Mutating an antibody Fv against a DUF5017 domain-containing protein

The target is a DUF5017 domain-containing protein from Flavobacteriales.

Target sequence (residues written without a prefix): MKIKFLKTIFLLALGSSMVTSCVGDDDYVIPTVFTYAFNEGFETAPTGSGANEVAIALDGWVNFNATSTRLWHARSFSNNIYAEFSSFFSATGSNDEAWLITPAIDLTTTTGEALSFVTKTRFANGNPLTVFIATDYDGTTAGIATATWMPLSFVSPSANDVFVSSGAIDISSINSDNVRIAFKYTGSRAGVTTTLQLDNVKISKN

Starting Fv (heavy chain H: and light chain L:, each numbered sequentially): VH: EVQLLESGGGLVQPGGSLRLSCAASGFTIRDTWMAWVRQAPGKGLEWVSLLFPGTGTKYYADSVKGRFTISRDNSKNTLFLQMNRLRVEDTAVYFCVRIDVSPDENKTLWGRGTLVTVSS VL: DIQMTQSPSTLSASVGDRVTMTCRASQTESSWLAWYQQKPGKAPKLLIYQDTKLQSGIPSRFSGSGSGTEFTLTISSLQPDDVATYYCQQFDGYMTFGLGTKVEIK

Predicted starting complex, target first:
């Protein structure tokens, strides 16, 4: 089941049957509730359908293609909204280097941070996704080329058509008020054209 | 002239094998998505297999997976479909298709088809 | 697999009538819909691609509409040359065809 921010709240409530009330000094046992320094499920992104692509323009996000004009865009399927890119639909002769970059995330007041997200592939013919973390990105499209992007290892789908967790990626050593996570799709019309879907970008905290 | 010419169809017994060819002219087959689509007599269209440009990644319909193999010979600009362990239900006209999904000019191209009859 | 439901299976109309047929996908994630015309003994002929775009050389009486999971092909004024079977086809990494709508003249 794909988990959205709203679905995550329902699942926590359903999984623990209820939120227990907090009373006094604490012998109170609270059901496990995910707490996040950052949580993006794309649920408010306007979506396109069919051939109509609506670029992700969520507040503070950067969406940029360094080699062509198509952008990461939101789709809806089975009452779920996610980000997508695929060079399969790109113009003949084009190459794609599409960047989707989070807003600045402040991790100076939290501890134990772990990044996670889910990905799904459709009609895969290669692996187009690389994921990075930076602390020196200035938020501009020109700044993408000058920032220090440190690559992150994550679990990728081994089969099409199923969302797969990235795993928990330990970023707790990063102490910055300008943390950026970048999702980079590299593909071309005649090369890697895997349809890649991204959802539930989260940074957990203690 | 840009065209696709299928050949290699014919009569074959169940359990037999047949190899279809599709000669392409006017474009480079390696640079495009190529497919086989079949149509049983009196029935609709059914996708059989897809071959990606460049990487040569292959996909098959469930009905033919493990029995059919799509391939190309770039030096001859020719697409192939090797059909093994043929069944009566594989009886169809087989079309070679160049697929184009570009948002600009659509250049999807169909061959004339070649008939495969699987009968005892 | 995605299922394409195409209706009606057969349609009879008079020359000059406005004719509509529909195609519904069981699901679609990131796909384009195409419409094909096929006459007996011939290869399918592309009419509409990318949901609504008219292919070069196709008469303007043909139009496509819809999005998401429901699509319509319209012939604004049916002609004798339009007697054929019409297939919708969704492309989302696989080529999924509808079962066809056979159009006949009364």
């Amino acid at each position: 089941m794909k988990i959205k921010f709203l679905k995550t709240i329902f699942l926590l409530a359903l999984g623990s049957s209820m939120v227990t009330s907090c009373v006094g000094d604490d012998d109170y046992v609270i059901p496990t509730v995910f707490t996040y320094a950052f949580n993006e499920g794309f649920e408010t992104a306007p979506t396109g359908s069919g051939a109509n692509e609506v670029a992700i323009a969520l507040d503070g996000w950067v969406n940029f293609n360094a080699t062509s004009t198509r952008l990461w865009h939101a789709r809806s399927f089975s009452n779920n909204i996610y980000a997508e890119f695929s060079s399969f639909f790109s113009a003949t002769g084009s190459n794609d280097e599409a960047w989707l970059i989070t807003p600045a995330i402040d991790l100076t007041t939290t501890t134990g941070e772990a990044l996670s997200f889910v990905t799904k592939t459709r009609f895969a013919n290669g692996n187009p996704l690389t994921v990075f973390i930076a602390t020196d990105y200035d938020g501009t499209t020109a700044g993408i080329a000058t920032a220090t992007w440190m690559p992150l290892s994550f679990v990728s789908p081994s089969a099409n058509d199923v969302f797969v967790s990235s795993g928990a990626i330990d970023i707790s050593s990063i102490n910055s008020d300008n943390v950026r996570i970048a999702f980079k799709y590299t593909g071309s019309r005649a090369g890697v054209t895997t349809t890649l879907q991204l959802d539930n970008v989260k940074i957990s905290k203690n | 002239e840009v065209q696709l010419l299928e050949s290699g169809g014919g009569l074959v017994q169940p359990g037999g094998s047949l190899r279809l060819s599709c000669a392409a002219s006017g474009f480079t087959i390696r640079d495009t998505w190529m497919a086989w689509v079949r149509q049983a007599p009196g029935k609709g269209l059914e996708w059989v297999s897809l071959l990606f440009p460049g990487t040569g990644t292959k996909y098959y319909a469930d009905s033919v997976k493990g029995r059919f193999t799509i391939s190309r010979d770039n030096s001859k600009n020719t697409l192939f479909l090797q059909m093994n362990r043929l069944r009566v239900e594989d009886t169809a006209v087989y079309f070679c298709v160049r697929i184009d999904v570009s948002p600009d000019e659509n250049k999807t191209l169909w061959g004339r088809g070649t008939l495969v009859t699987v009968s005892s | 697999d995605i299922q394409m439901t195409q209706s009606p299976s057969t349609l009879s109309a008079s020359v000059g009538d406005r004719v509509t047929m529909t195609c519904r996908a069981s699901q679609t994630e990131s796909s384009w819909l195409a419409w094909y015309q096929q006459k007996p003994g011939k290869a399918p002929k592309l009419l509409i691609y990318q949901d609504t775009k008219l292919q070069s050389g196709i008469p303007s009486r043909f139009s496509g509409s819809g999005s998401g999971t429901e699509f319509t092909l319209t012939i604004s004024s049916l002609q004798p040359d339009d007697v054929a079977t019409y297939y919708c086809q969704q492309f989302d990494g696989y080529m999924t065809f509808g079962l066809g709508t056979k159009v006949e003249i009364k």

None of these antibodies has been made or assayed, so every structure and binding effect below is a prediction.

1. H:Y59→W/H:V101→Y/L:S30→Y/L:Y94→W enlarges residues across four loops. In the starting parent, H:Y59 and L:Y94 lie against F123, with H:Y59 also hydrogen-bonding to N160 and the A124 backbone. H:V101 meets F88 and F89, and L:S30 hydrogen-bonds to E84. The design is predicted to bind worse and is dropped. It has no reliable placement on the target, so crowding or lost hydrogen bonds are only guesses at the cause.

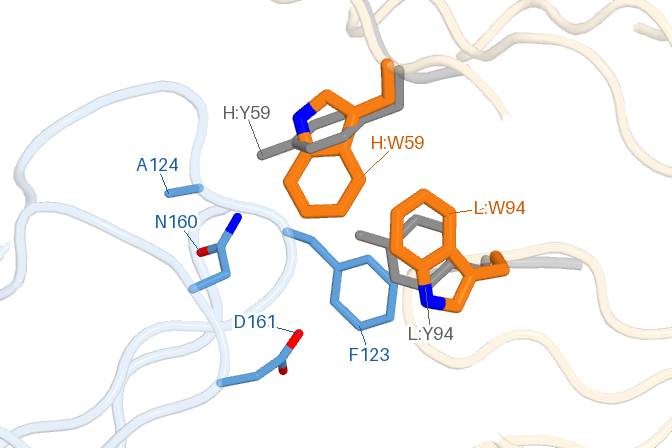
H:Y59→W and L:Y94→W near F123, A124, N160 and D161, with old side chains gray, new ones orange and target residues blue. These views use one predicted model apiece and draw its polar contacts as dashes; only those that persist from model to model count as bonds in the text.

2. H:F52→Y/L:E29→D/L:D51→E/L:G93→D is mostly conservative. H:F52 rests on F123 and N125, while L:E29 lies against F77 and forms salt bridges with K120 and R122. L:D51 bonds to the A51 backbone, and L:G93 grazes F123. This is also predicted to bind worse, so the parent stays. L:D29 loses the salt bridges, plausibly because aspartate is too short, and H:Y52 loses N125. L:D93 pairs with R122 but sits near the like-charged D161, while L:E51 keeps its backbone bond. The shortened acid is a suspect, though it is not tested alone.

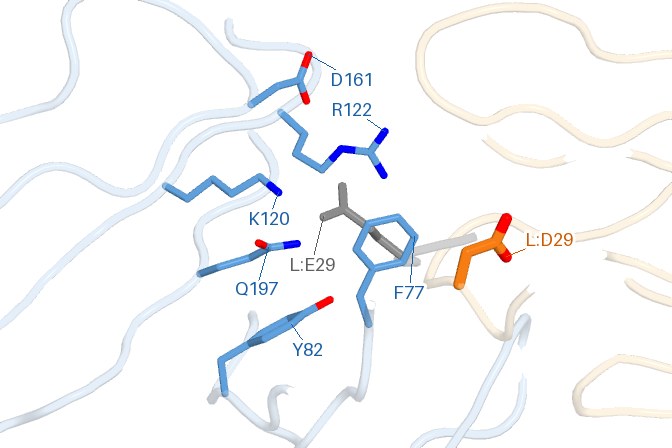
L:E29→D with F77, K120, R122, D161 and Q197.

3. L:T28→N changes a CDR-L1 residue that only brushes S76 and F77. Predicted binding is about the same, and the mutation is not kept. Asparagine just skims F77, which suggests that this position contributes little.

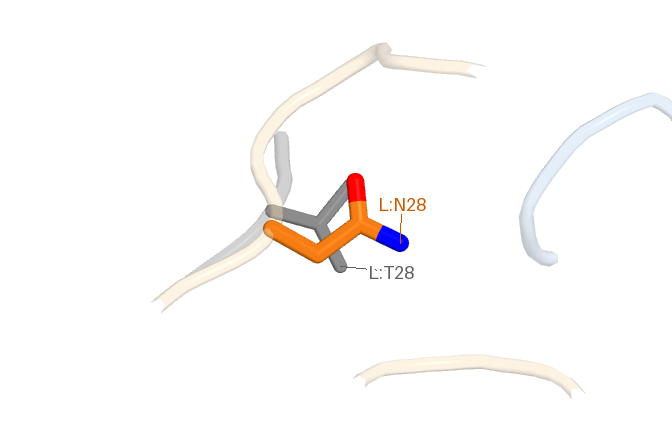
L:T28→N, with no target residue close enough to be drawn.

4. L:S31→L puts a hydrophobic side chain where serine lightly touches G50, A51 and F89. The design is predicted to bind about as well as the parent, which stays. L:L31 makes a backbone-to-backbone hydrogen bond with A51, and L:D51 gains contact with G50. The leucine side chain itself apparently finds little to grip.

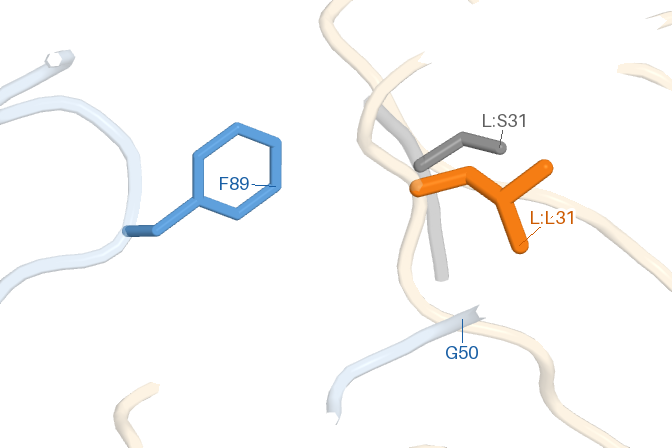
L:S31→L beside G50 and F89.

5. H:F52→W enlarges the CDR-H2 ring that sits on F123 and N125. It is predicted to bind worse and is discarded. Tryptophan keeps F123 and reaches F88, but gives up N125. Its neighbors suffer too: H:W33 loses T193, H:T57 loses N125, and H:Y59 loses its bond to A124. The larger ring probably pushes the surrounding residues out of position.

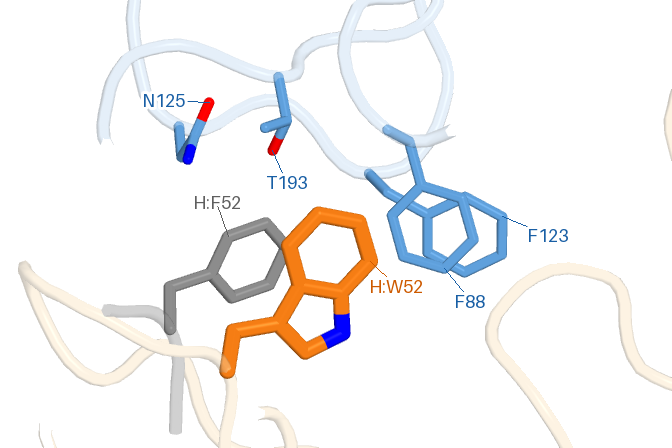
H:F52→W among F88, F123, N125 and T193.

6. H:I99→E/L:G93→S changes a CDR-H3 residue with no consistent target contact and the CDR-L3 glycine at the edge of F123. The pair is predicted to bind better and becomes the parent. H:E99 still makes no lasting contact, and L:S93 only grazes R122 and F123. Elsewhere, L:S31 settles against F89 and the backbone of framework residue L:G68 bonds to S49. The mutated residues' own contacts do not explain the gain, which may come from altered loop shape.

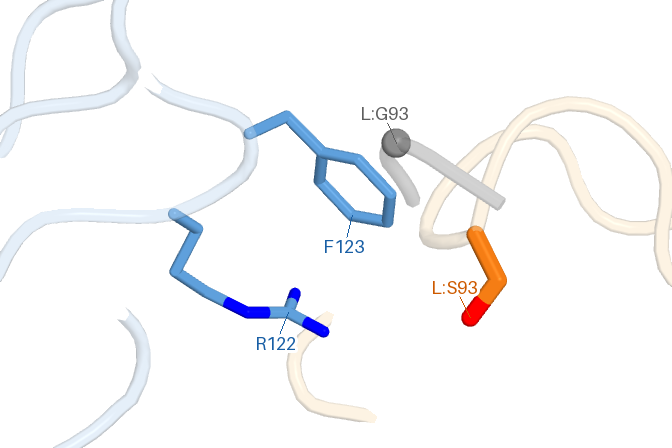
L:G93→S next to R122 and F123.

7. L:E29→L/L:S30→Y makes CDR-L1 more hydrophobic. In this parent, L:E29 has its F77 contact, its salt bridges to K120 and R122, and a hydrogen bond to Q197. L:S30 sits loosely by S49, G50 and R75. The design is predicted to bind far worse and is dropped. No dependable complex emerges. Leucine cannot pair with the basic residues, and tyrosine may be too large for its site, so either could be responsible.

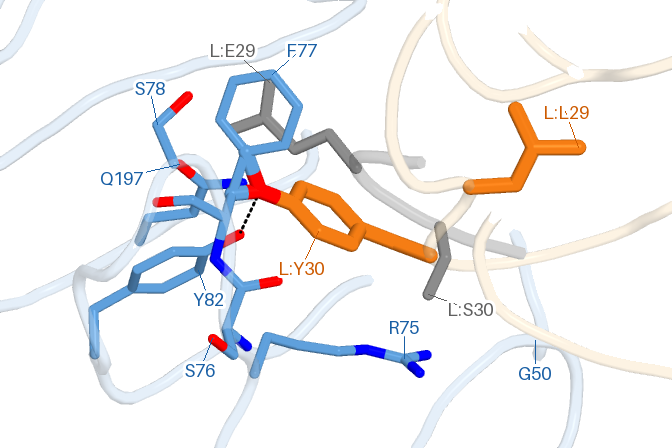
L:S30→Y and L:E29→L near G50, R75, F77, Y82 and Q197.

8. H:P53→L/H:Y59→M/H:P103→H/H:D104→W alters CDR-H2 and CDR-H3. H:P53 rests on A190, H:Y59 engages F123, A124 and N160, H:P103 lies against S90 and A91, and H:D104 skims A91. This combination is predicted to bind far worse, leaving the parent in place. Again the model cannot place the antibody with confidence. Removing two prolines could loosen the loops, and methionine cannot reproduce the tyrosine's hydrogen bonds.

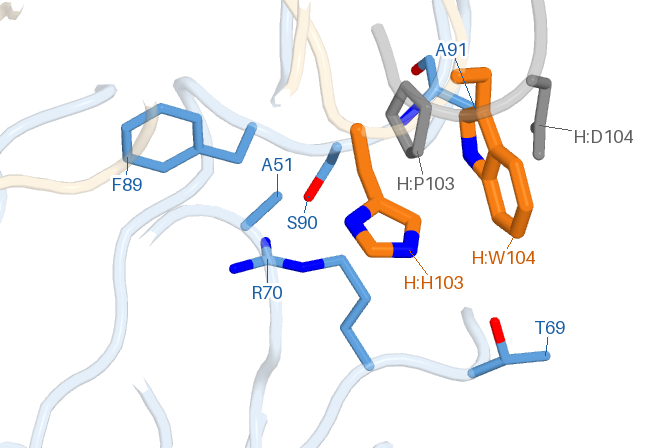
H:P103→H and H:D104→W near R70, F89, S90 and A91.

9. H:W33→H/H:V101→P/L:S31→I/L:F91→Y works around the target's adjacent phenylalanines. H:W33 contacts F88, R189 and T193, H:V101 contacts F88 and F89, L:S31 meets F89, and L:F91 brushes F88. The design is predicted to bind better, and all four mutations carry forward. H:H33 gives up R189 but stays against F88 and T193, adding a hydrogen bond to the threonine. H:P101 keeps F88, while L:I31 and L:Y91 make only glancing contacts. H:D31 now reaches A190, and L:E29 loses Q197. A smaller polar ring and a stiffer CDR-H3 are plausible contributors, but neither is isolated.

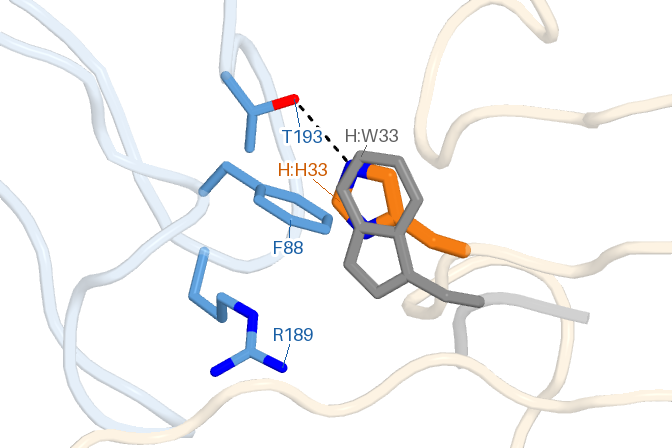
H:W33→H with F88, R189 and T193.

10. H:D31→S/H:S102→F replaces the aspartate against A190 and a serine that now sits loosely by S90, A91, T92 and R189. It is predicted to bind worse than the new parent and is not retained. H:S31 hardly reaches A190, and H:F102 only grazes R189, although H:T55 gains a bond to the N125 backbone. The added ring seems to find no hydrophobic partner on this largely polar patch.

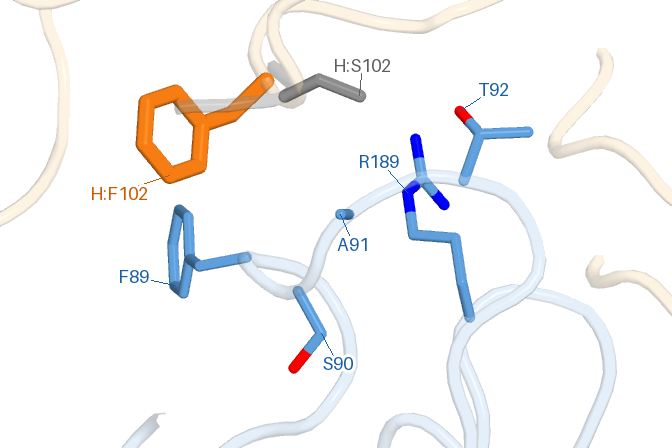
H:S102→F beside F89, S90, A91, T92 and R189.

11. H:P53→T/L:Y94→L changes the proline on A190 and the tyrosine on F123. The prediction is that it binds far worse, so the parent stands. Both replacements keep those contacts, and H:T53 even adds a hydrogen bond to the A190 backbone. However, H:D31 loses A190 and H:H33 loses its bond to T193. Proline may hold this corner in register, or leucine may cover F123 less well than an aromatic ring does.

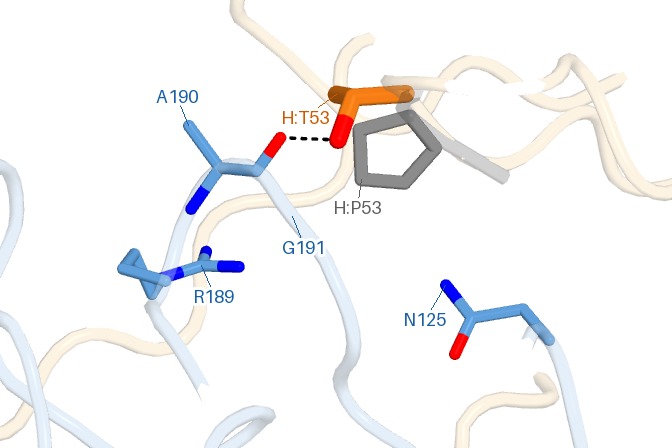
H:P53→T near N125, R189, A190 and G191.

12. H:G54→R/H:P103→V/L:I31→S/L:S93→Y mutates three lightly engaged residues, near A190, the F89–A91 stretch and G50 respectively, plus L:S93, which now lies against F123. The design is predicted to bind worse and is set aside. L:Y93 spreads across F88, F89, R122, F123 and T195, hydrogen-bonding to the last. H:R54 meets A190, L:S31 regains F89, and H:V103 bonds backbone-to-backbone with F89. Yet H:H33 comes away from T193 and H:D31 from A190, so the new contacts may come at the expense of the heavy chain's fit.

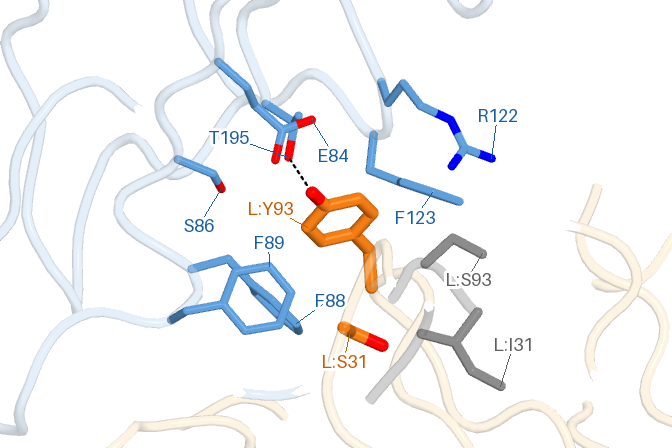
L:S93→Y and L:I31→S among F88, F89, R122, F123 and T195.

13. H:H33→F/H:P103→T replaces the histidine that touches F88 and bonds to T193, along with the proline skimming F89, S90 and A91. This design is predicted to bind far worse and is dropped. H:F33 touches the same residues but cannot make the hydrogen bond, and H:D31 again loses A190. H:T103 makes the backbone bond to F89 that valine made. The pattern suggests that the T193 bond matters, although losing the proline could also contribute.

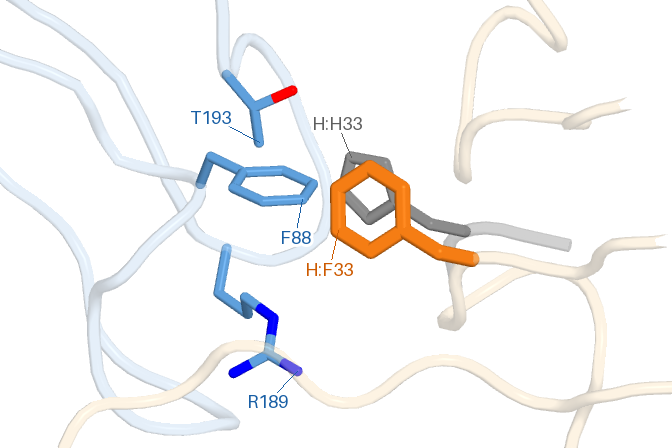
H:H33→F with F88, R189 and T193.

14. H:P101→V/L:S93→G restores two starting residues, removing the proline against F88 and the serine against F123. The reversion is predicted to bind far worse, so both parent residues stay. H:V101 bonds to R189 through its backbone but no longer rests on F88, and L:G93 only brushes F88 and F123. Both changes give the backbone more freedom, which may leave the loops less well shaped for these rings.

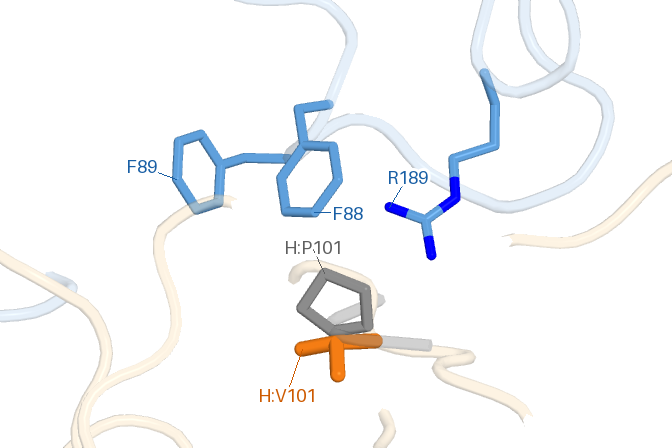
H:P101→V near F88, F89 and R189.

15. H:D31→E/H:E99→G/H:D104→R/L:S30→F alters three heavy-chain acids and a light-chain serine. H:D31 contacts A190, H:E99 grazes F88 and R189, and H:D104 grazes A91. L:S30 lies against S49, with a backbone bond to R75. The design is predicted to bind far worse and is discarded. Its binding position is too uncertain to read contacts from. A more positive CDR-H3 may suit R189 poorly, and this is another unfavorable combination with an aromatic at L:30.

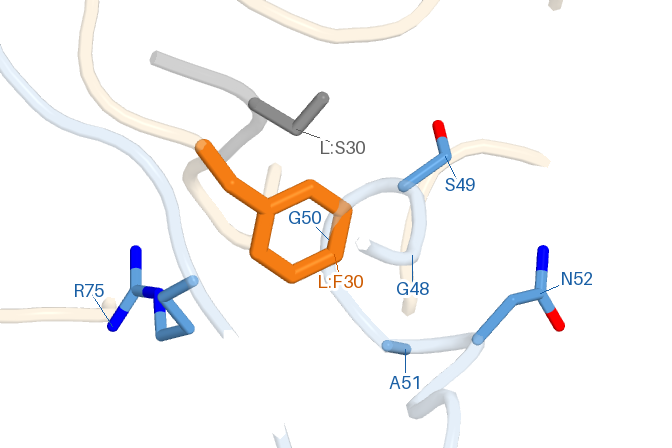
L:S30→F laid onto the parent's pose, near S49, G50, A51 and R75.

16. H:F52→K swaps the ring on F123 and N125 for a flexible, charged side chain. It is predicted to bind better and becomes the parent. Lysine stays against N125 and hydrogen-bonds to T193 and the F123 backbone. The H:P53 backbone gains a bond to N125, and L:E29 recovers Q197. Because this mutation stands alone, the gain can be assigned to it. The site seems to suit a slender donor that reaches these oxygens, whereas the designs with tyrosine or tryptophan here lost N125.

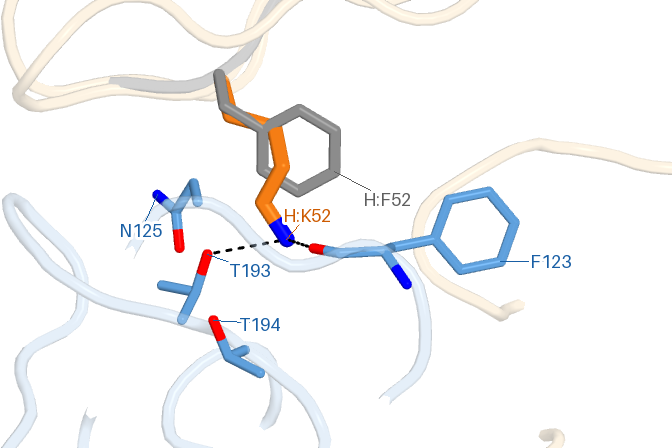
H:F52→K among F123, N125, T193 and T194.

The best design overall is design 16, which carries H:W33→H/H:F52→K/H:I99→E/H:V101→P/L:S31→I/L:F91→Y/L:G93→S. It is predicted to bind far better than the starting Fv, with moderate confidence in the modelled interface.

Its sequence: VH: EVQLLESGGGLVQPGGSLRLSCAASGFTIRDTHMAWVRQAPGKGLEWVSLLKPGTGTKYYADSVKGRFTISRDNSKNTLFLQMNRLRVEDTAVYFCVREDPSPDENKTLWGRGTLVTVSS VL: DIQMTQSPSTLSASVGDRVTMTCRASQTESIWLAWYQQKPGKAPKLLIYQDTKLQSGIPSRFSGSGSGTEFTLTISSLQPDDVATYYCQQYDSYMTFGLGTKVEIK

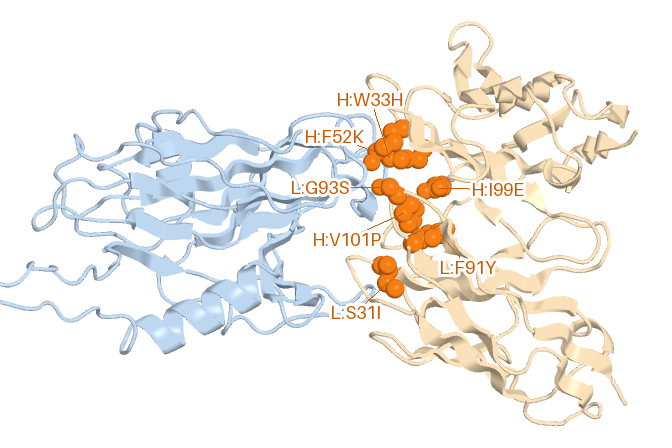
The whole final complex, with the target pale blue, the binder pale orange and side chains that differ from the start as orange spheres.

For this target, the predictions favor hydrogen-bonding side chains around T193, namely lysine at H:52 and histidine at H:33. They also favor keeping the target's phenylalanines covered: H:Y59 and L:Y94 on F123, H:H33 and H:P101 on F88, and L:W32 on F89. Acids suit the basic residues, with the longer glutamate at L:29 reaching K120 and R122, L:D92 pairing with R122, and H:D100 pairing with R189. The best design also keeps prolines at H:53 and H:103, and small serines at L:30, L:93 and H:102.

The predictions argue against a larger ring at H:52, aromatics at L:30, shortening or neutralizing L:E29, and replacing the interface prolines. Only the first of these rests on a single mutation, so the others are less certain. Extra contacts tend not to pay when H:H33 loses its hold on T193 or H:D31 slips from A190.